The target is ribulose-phosphate 3-epimerase.

Target sequence: MTKIAPSMLSCDFSRLGEELVRVEKSGADWAHLDVMDGMFVPNLTFGAPIIKCARHWTDIPFDAHLMIEDPVRYVEDFAKAGCDSITVHTEAEGDIMAAVDKIHDLGLKAGITMNPPTDVHDLDRYLDRVDLVLIMTVNAGFGGQKFHEECIPKIEYVKKWAEDHNPGLEISVDGGINRETGKRCVEAGANVLVAGSALFKLDDMSQEISLWKGYGPDAER

Starting binder sequence: MTDEEALEEYQERFIATNRNQLEELDEGGGGEENEERREEIEEKMAQMLVFFPRAFEELRERNQ

A model of the two together, with the target as the first chain:
Amino acid sequence: MTKIAPSMLSCDFSRLGEELVRVEKSGADWAHLDVMDGMFVPNLTFGAPIIKCARHWTDIPFDAHLMIEDPVRYVEDFAKAGCDSITVHTEAEGDIMAAVDKIHDLGLKAGITMNPPTDVHDLDRYLDRVDLVLIMTVNAGFGGQKFHEECIPKIEYVKKWAEDHNPGLEISVDGGINRETGKRCVEAGANVLVAGSALFKLDDMSQEISLWKGYGPDAER
Amino acid sequence: MTDEEALEEYQERFIATNRNQLEELDEGGGGEENEERREEIEEKMAQMLVFFPRAFEELRERNQ
């Protein structure tokens, strides 16, 4: 069954806690937390201190996406803030494999991701070390971008690798996800859909989440 | 560092960074894409300016 992770970047930050409760009550599987440091990407969003303030509102798993430079320095802060999964970029400065290892040493799930222009084979050295691969279908750092069709083969590549080596690997997509693009990504092999504006524009996102959870093959049957 | 001190430091960095971004957009001139970014930054700043006082109040209550 497809997992749905609303991107809190699209929520009303003034009531982040209440927005997290709404997302949980709507049947979402994870809360996706887009962390931007103003260095790896030009925008600054919420970091570990913000996340720590919000953790107590819900028990929903926090799926942190770190768009930051030198993530190995900071992963412990995000673990202490209450994140359950931490995903780092192959393109970031610093020792990314050390960041992956440190996330595991802290007892968390580790993820790896890349922006659309980056060659999918840059993932090869990480695939057997991570619990999640996130395929960005827009460039990191901005909301409201259009879906990049050229990223679909990356999803297929990772899915084929996972079938042979780790069927439990989470394959997530983020960027321009709606009913149509979400279904196409699941058909390509994704099992986690990160979506922002397509969900938050709805007064009641629960029906949409339920619809998207039904995408893809029924692996239980 | 206490959770309150960390949040204070983050608030200062958040405000400074977003103000610099707005200044850069003003120096870069107009355009539809820049106006959309400017509006997005201004909206998130306004939201966070409401968030921070609420968060500080919660932290102080939890530390009692």

All structures and changes in binding described here are predicted by computation rather than measured.

## Candidate 1: I41V and A55M

Is there any binding benefit from I41V and A55M together?

Prediction: Yes, a benefit, and this candidate becomes the current lead.

Both mutations sit in the binder's second helix. Ile41 has no steady contact, and Val41 only grazes the target's Asn43. Ala55 rests against the target's Cys53, while the longer Met55 also reaches Ile50. Nearby, the binder's Phe51 trades the target's Ile50 for Ser14, Met48 picks up the target's Phe46, and Gln47 gains a backbone-to-backbone hydrogen bond with Ser14. Flexible, nonpolar methionine plausibly fills this hydrophobic patch better, though neither mutation can be credited alone.

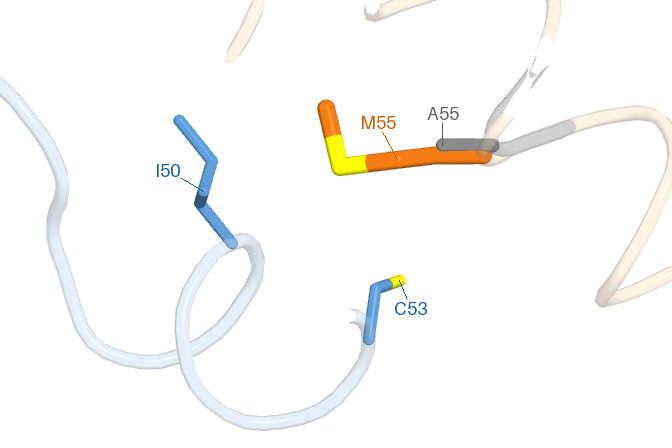
A55M beside the target's Ile50 and Cys53, with the old side chain in gray, the new one in orange and target residues in blue. Only one of the repeated predictions is pictured each time, with dashes for its possible hydrogen bonds; the text goes by what most predictions agree on, which may be fewer bonds.

## Candidate 2: K44W

What's the likely effect of K44W?

Prediction: Likely a loss in binding relative to the current lead.

In the binder's second helix, Lys44 hydrogen-bonds to the backbone of the target's Leu9 and Cys11 and lies against Phe13. Trp44 touches the target's Leu9, Phe13, Thr45 and Phe46 and bonds to the Leu44 backbone, but gives up lysine's hydrogen bonds. The binder's Gln47 also loses touch with the target's Asp12 and Ser14. A slender chain ending in an amine seems to suit these backbone oxygens, and added packing apparently cannot replace it.

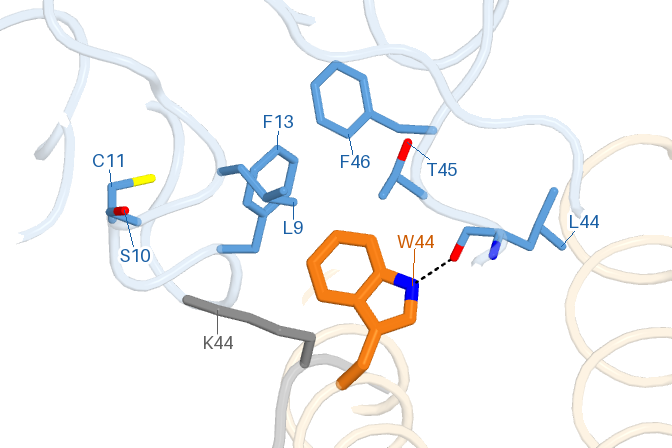
K44W among the target's Leu9, Cys11, Phe13, Leu44, Thr45 and Phe46.

## Candidate 3: Q21Y

Would Q21Y strengthen how the binder grips the target?

Prediction: Yes, it strengthens binding, and Tyr21 joins Val41 and Met55 in the current lead.

Gln21, in the binder's first helix, leans on the target's Pro42. Tyr21 keeps that contact and extends to Asn43, although the binder's Tyr10 loses contact with the target's Phe46. Aromatic rings often stack well on proline, so broader coverage of this loop is a reasonable explanation.

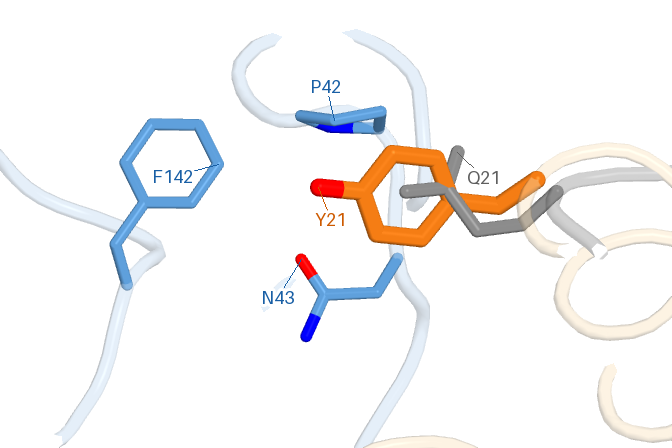
Q21Y near the target's Pro42, Asn43 and Phe142.

## Candidate 4: F14Y

Does F14Y bring any binding benefit?

Prediction: No benefit, no harm, so the current lead stays.

Phe14, in the binder's first helix, sits against the target's Leu44. Tyr14 does the same and also touches Thr45. The ring is preserved and the added hydroxyl makes no hydrogen bond to the target, which may be why so little changes.

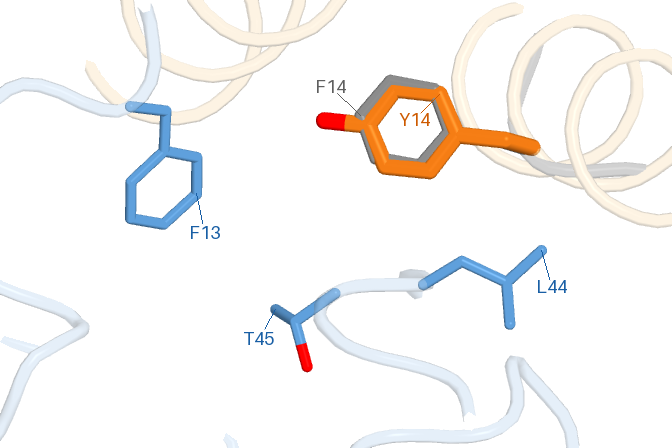
F14Y near the target's Phe13, Leu44 and Thr45.

## Candidate 5: F14W and V50A

What are F14W and V50A likely to do together?

Prediction: They likely weaken binding, and neither is kept.

The binder's Trp14 retains phenylalanine's contact with the target's Leu44 and adds hydrogen bonds to the backbone of Leu44 and Thr45. In the binder's second helix, Val50 nestles against the target's Ser14, which the smaller Ala50 hardly reaches. The cost could come from that lost packing or from fitting in a larger ring.

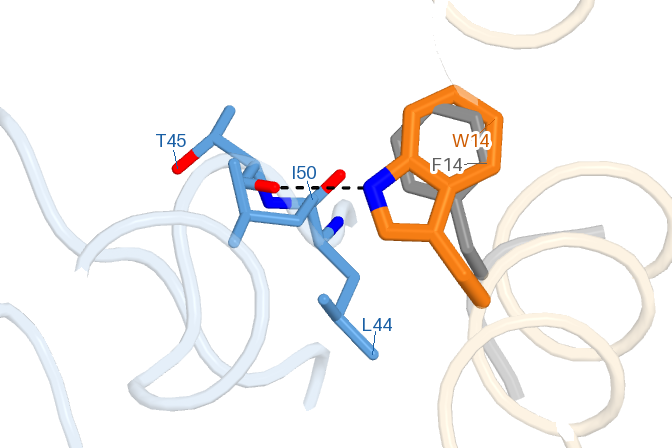
F14W near the target's Leu44, Thr45 and Ile50.

## Candidate 6: F14Y and G29E

Would pairing F14Y with G29E tighten the grip?

Prediction: No, binding stays roughly where it is, and the current lead is unchanged.

The binder's Tyr14 again adds the target's Thr45 to its contact with Leu44. Position 29, in the loop between the binder's helices, has no steady target contact as glycine or glutamate. Since F14Y alone is also predicted to be neutral, the new charge appears to matter little.

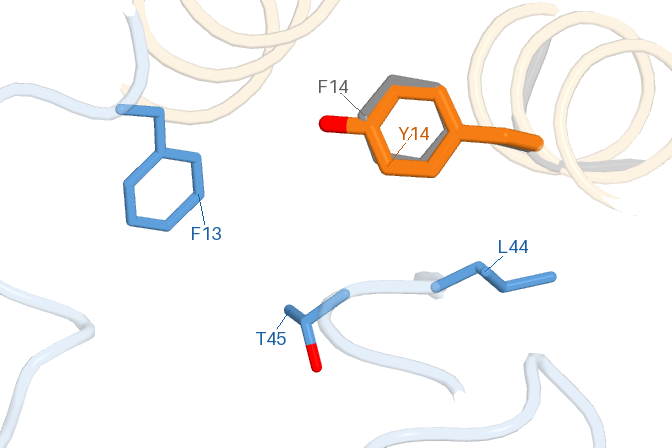
F14Y with the target's Phe13, Leu44 and Thr45.

## Candidate 7: T2S

Any binding benefit from T2S?

Prediction: Neither benefit nor harm, and Thr2 stays.

Position 2 lies just ahead of the binder's first helix, and neither of these small hydroxyl side chains holds on to the target. A hydrogen bond appears elsewhere, between the binder's Glu58 and the target's His56, without a noticeable predicted gain.

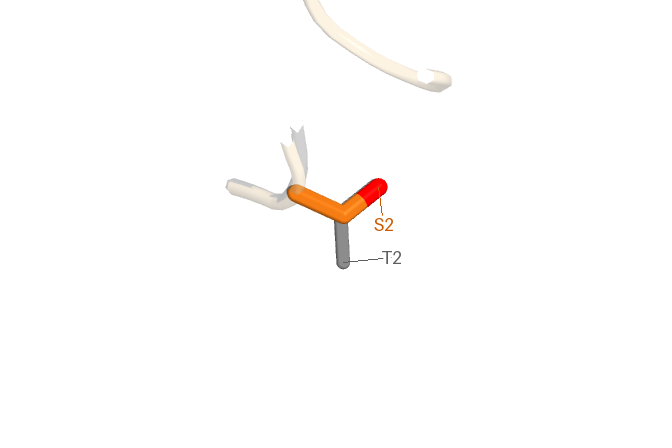
T2S, with no target residue close enough to be drawn.

## Candidate 8: G31T

What's the likely effect of G31T?

Prediction: Likely no real change, so the mutation is not adopted.

Threonine restricts the backbone more than glycine does. However, position 31 is in the binder's connecting loop, and neither residue makes lasting contact with the target, which fits the outcome.

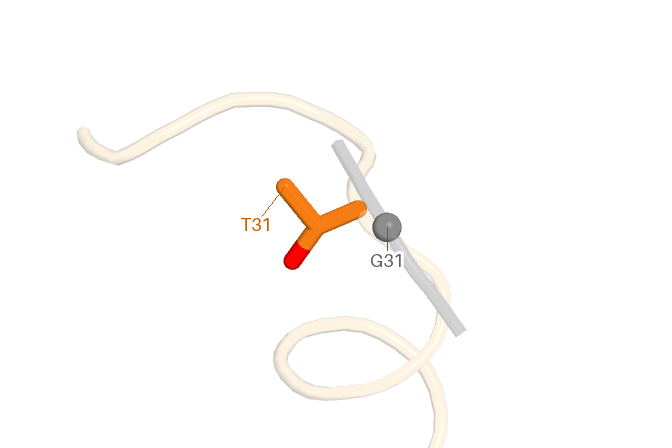
G31T, with no target residue near enough to show.

## Candidate 9: N18Y and R54E

Would N18Y and R54E strengthen the binder's hold?

Prediction: No, they weaken it greatly, and both are dropped.

In the current lead, Asn18 in the first helix touches the target's Leu44 and hydrogen-bonds to its backbone. Arg54 in the second helix bonds to the backbone of the target's Ser14 and forms a salt bridge with Glu18. The candidate has no reliably modelled position on the target, so its contacts are unknown. Tyrosine might crowd the loop and glutamate might repel the target's Glu18, but their effects cannot be separated.

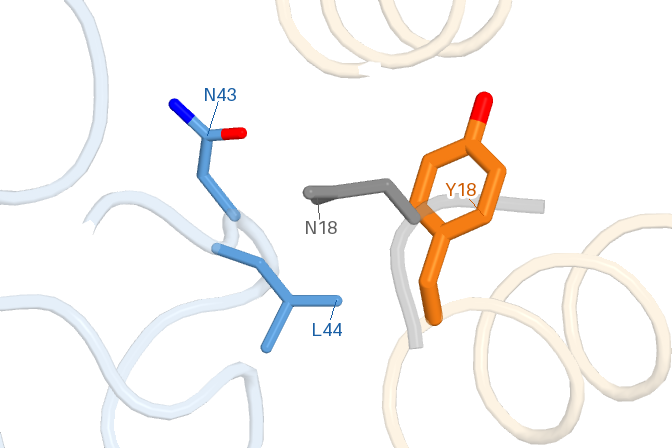
N18Y beside the target's Asn43 and Leu44.

## Candidate 10: R37E and K44H

Is there a binding benefit from R37E with K44H?

Prediction: None. The pair is a liability, and the current lead stands.

Both lie in the binder's second helix. Glu37 touches the target's Phe142, as Arg37 does. His44 contacts the target's Phe13, Thr45 and Phe142 and bonds to the Thr45 backbone, but lacks lysine's bonds to Leu9 and Cys11. The binder's Gln47 also loses its backbone bond with the target's Ser14. These losses echo K44W and suggest that lysine's bonds matter, although the charge reversal at 37 may contribute.

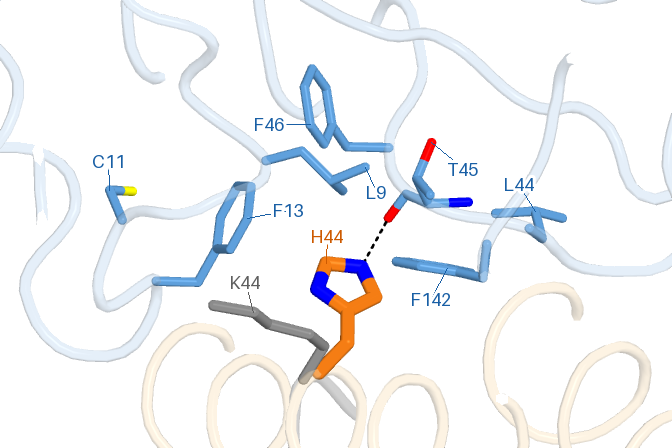
K44H among the target's Leu9, Cys11, Phe13, Thr45 and Phe142.

## Candidate 11: Y21D and R54A

What's the likely result of combining Y21D and R54A?

Prediction: Likely a large loss in binding, so neither goes forward.

Aspartate replaces the binder ring that covers the target's Pro42 and Asn43, while alanine cannot make arginine's bonds to the target's Ser14 and Glu18. No dependable complex emerges from the modelling. Removing a hold from each binder helix at once could account for this.

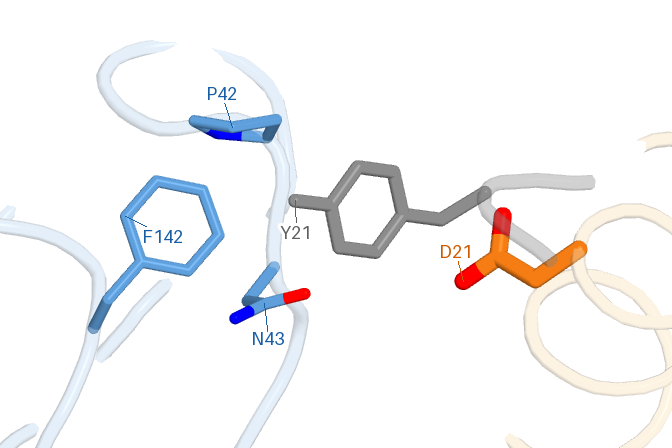
Y21D near the target's Pro42, Asn43 and Phe142.

## Candidate 12: R13K and F51I

Would R13K and F51I improve the grip?

Prediction: No, they weaken it, and the current lead remains.

In the binder's first helix, Lys13 keeps arginine's contact with the target's Leu44. In the second, Ile51 keeps phenylalanine's contacts with the target's Ser14 and Leu16. The binder's Gln47 loses its backbone bond with Ser14, while Leu7 and Tyr10 gain packing on the target. These mixed shifts do not clearly explain the result.

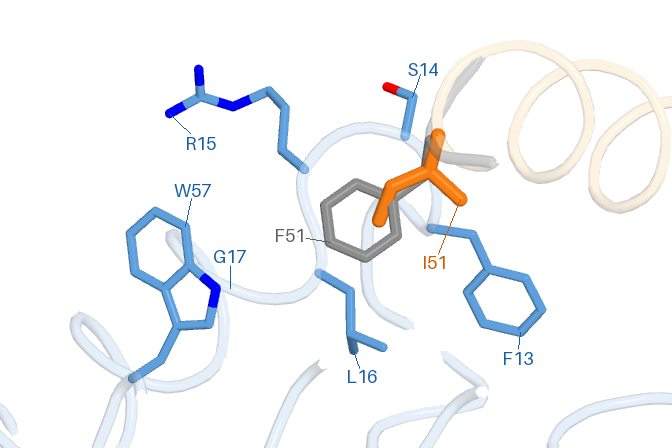
F51I near the target's Phe13, Ser14, Leu16 and Trp57.

## Candidate 13: A6S and E40T

Do A6S and E40T offer any binding benefit?

Prediction: None. Together they are a severe liability and are discarded.

Ala6, in the binder's first helix, only brushes the target's Pro49, and Glu40, in the second, only brushes Gly143. Yet the candidate cannot be placed on the target with confidence. Such light contacts do not explain this. Serine and threonine both favor helices less than the residues they replace, which is one possible cause.

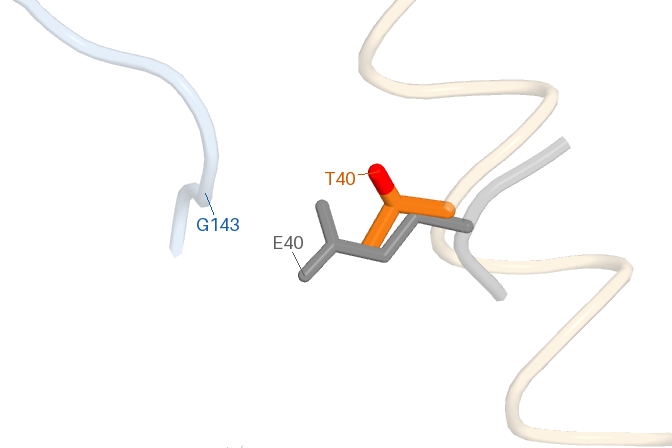
E40T beside the target's Gly143.

## Candidate 14: Y21E and E40K

What's the likely effect of Y21E with E40K?

Prediction: Likely a steep loss in binding, leaving the current lead in place.

The binder's Glu21 scarcely meets the target's Pro42 and Asn43, where tyrosine packs, and Lys40 loses glutamate's faint contact with Gly143. The binder's Asn18 and Gln47 lose their bonds to the backbone of the target's Leu44 and Ser14, respectively, and Phe51 replaces Met55 against the target's Ile50. Poorer coverage of the proline fits the other changes at 21, but position 40 may share the responsibility.

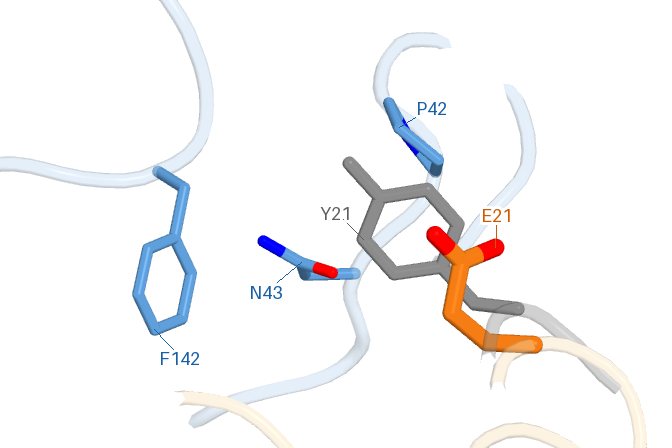
Y21E near the target's Pro42, Asn43 and Phe142.

## Candidate 15: R54G

Would R54G strengthen how the binder grips the target?

Prediction: No, it weakens the grip, and Arg54 is retained.

The binder's Gly54 has no steady target contact, so both the hydrogen bond to the target's Ser14 backbone and the salt bridge with Glu18 vanish. This lone mutation shows that arginine contributes to predicted binding, probably through those bonds, though glycine may also loosen the helix.

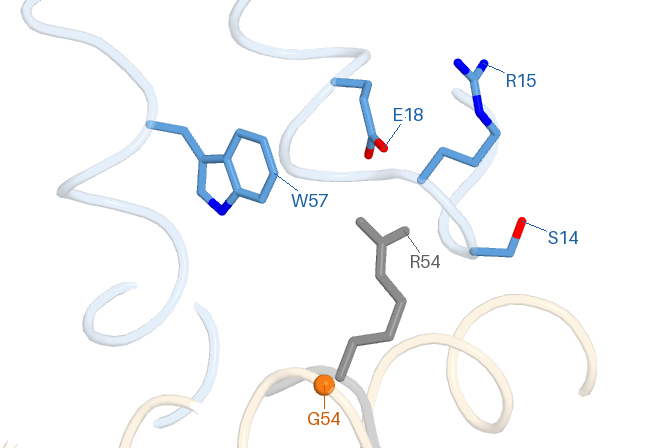
R54G near the target's Ser14, Arg15, Glu18 and Trp57.

## Candidate 16: Y10R

Any binding benefit from Y10R?

Prediction: None. It is a major liability and is not kept.

Tyr10, in the binder's first helix, fits against the target's Leu44, Gly47, Pro49 and Ile50 and hydrogen-bonds to the backbone of Thr45 and Gly47. With arginine, the model finds no convincing way to seat the binder. This largely nonpolar site seems to need a flat ring with a polar tip, which a flexible, charged chain imitates poorly.

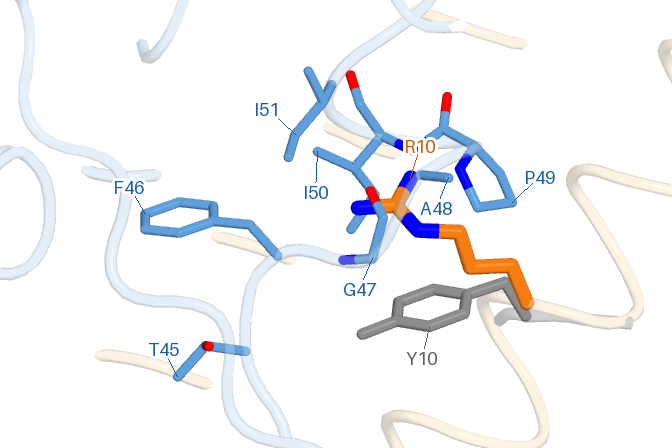
Y10R laid onto the earlier design's pose, near the target's Thr45, Gly47, Pro49 and Ile50.

## Candidate 17: Q11K

What is Q11K likely to do?

Prediction: Likely nothing of note to binding, so Gln11 stays.

Position 11 is next to the binder's Tyr10, but neighbors in a helix point in different directions. Neither glutamine nor lysine engages the target steadily, so the added charge presumably has little to act on.

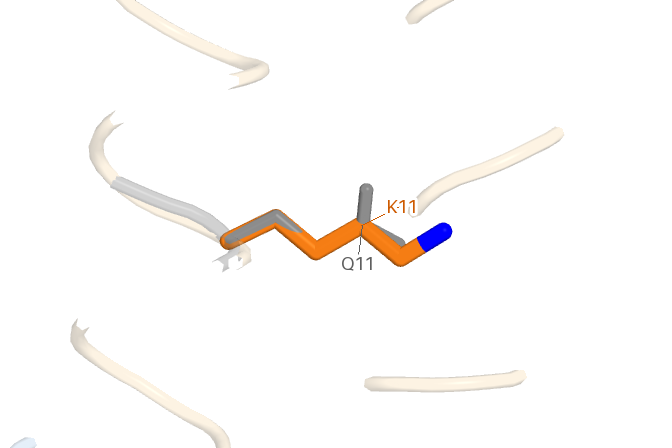
Q11K, with no target residue close enough to appear.

## Candidate 18: F14L and R54H

Would F14L and R54H give the binder a firmer hold?

Prediction: No, they weaken it sharply, and both are set aside.

Leucine removes the binder's aromatic ring beside the target's Leu44. Histidine is shorter than arginine and mostly uncharged, making it a doubtful partner for the target's Ser14 backbone and Glu18. The modelled arrangement is too uncertain to read new contacts. The predicted loss exceeds that of R54G, so Leu14 may add to it, but neither mutation is isolated.

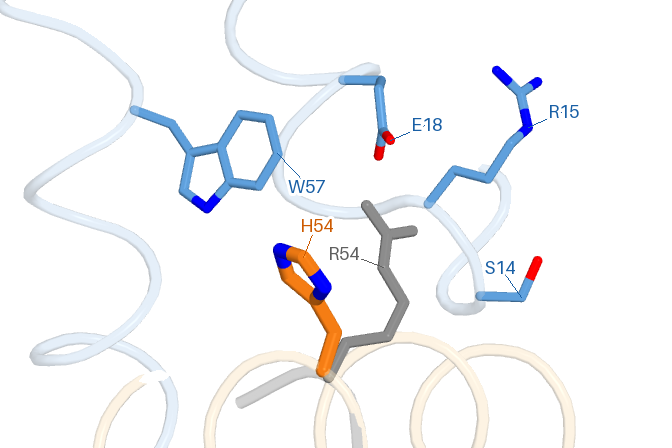
R54H laid onto the earlier design's pose, near the target's Ser14, Arg15, Glu18 and Trp57.

## The best design and what the target wants

The best design is candidate 3, carrying Q21Y, I41V and A55M. It has a confidently modelled interface and is predicted to bind better than the starting design.

Final binder sequence: MTDEEALEEYQERFIATNRNYLEELDEGGGGEENEERREEVEEKMAQMLVFFPRMFEELRERNQ

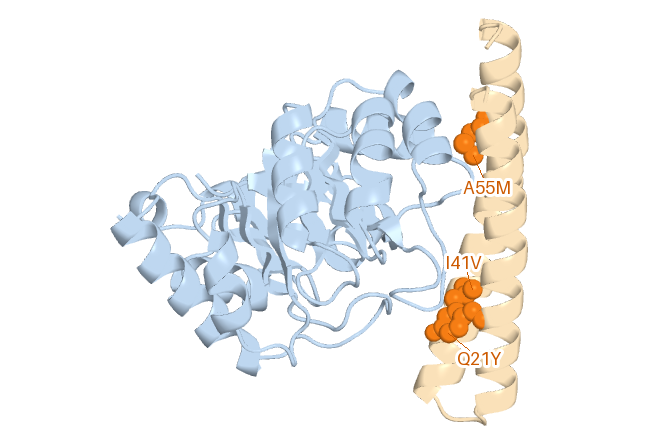
The whole final complex, with the target in pale blue, the binder in pale orange and side chains that differ from the start as orange spheres.

On the binder's first helix, the predictions favor aromatic rings along the target's loop from Pro42 to Gly47. Tyr10 combines packing with backbone hydrogen bonds, and Tyr21 covers the target's Pro42 and Asn43. Binder position 14 accepts phenylalanine or tyrosine against the target's Leu44, whose backbone bonds to the binder's Asn18.

On the second helix, they favor long, positively charged side chains at two sites: Lys44 for the backbone of the target's Leu9 and Cys11, and Arg54 for its Ser14 and Glu18. The binder's nonpolar Met48, Phe51, Phe52 and Met55 cover the target's Phe13, Leu16, Phe46, Ile50 and Cys53, though the predicted benefit of Met55 is seen only together with Val41.

The predictions argue against rings at binder position 44, arginine at 10 and removing Arg54. Acidic residues at 21 and replacements for Glu40 also look risky, on the evidence of paired mutations only. The changes tried at binder positions 2, 11, 29 and 31, which lack steady target contact, make little predicted difference.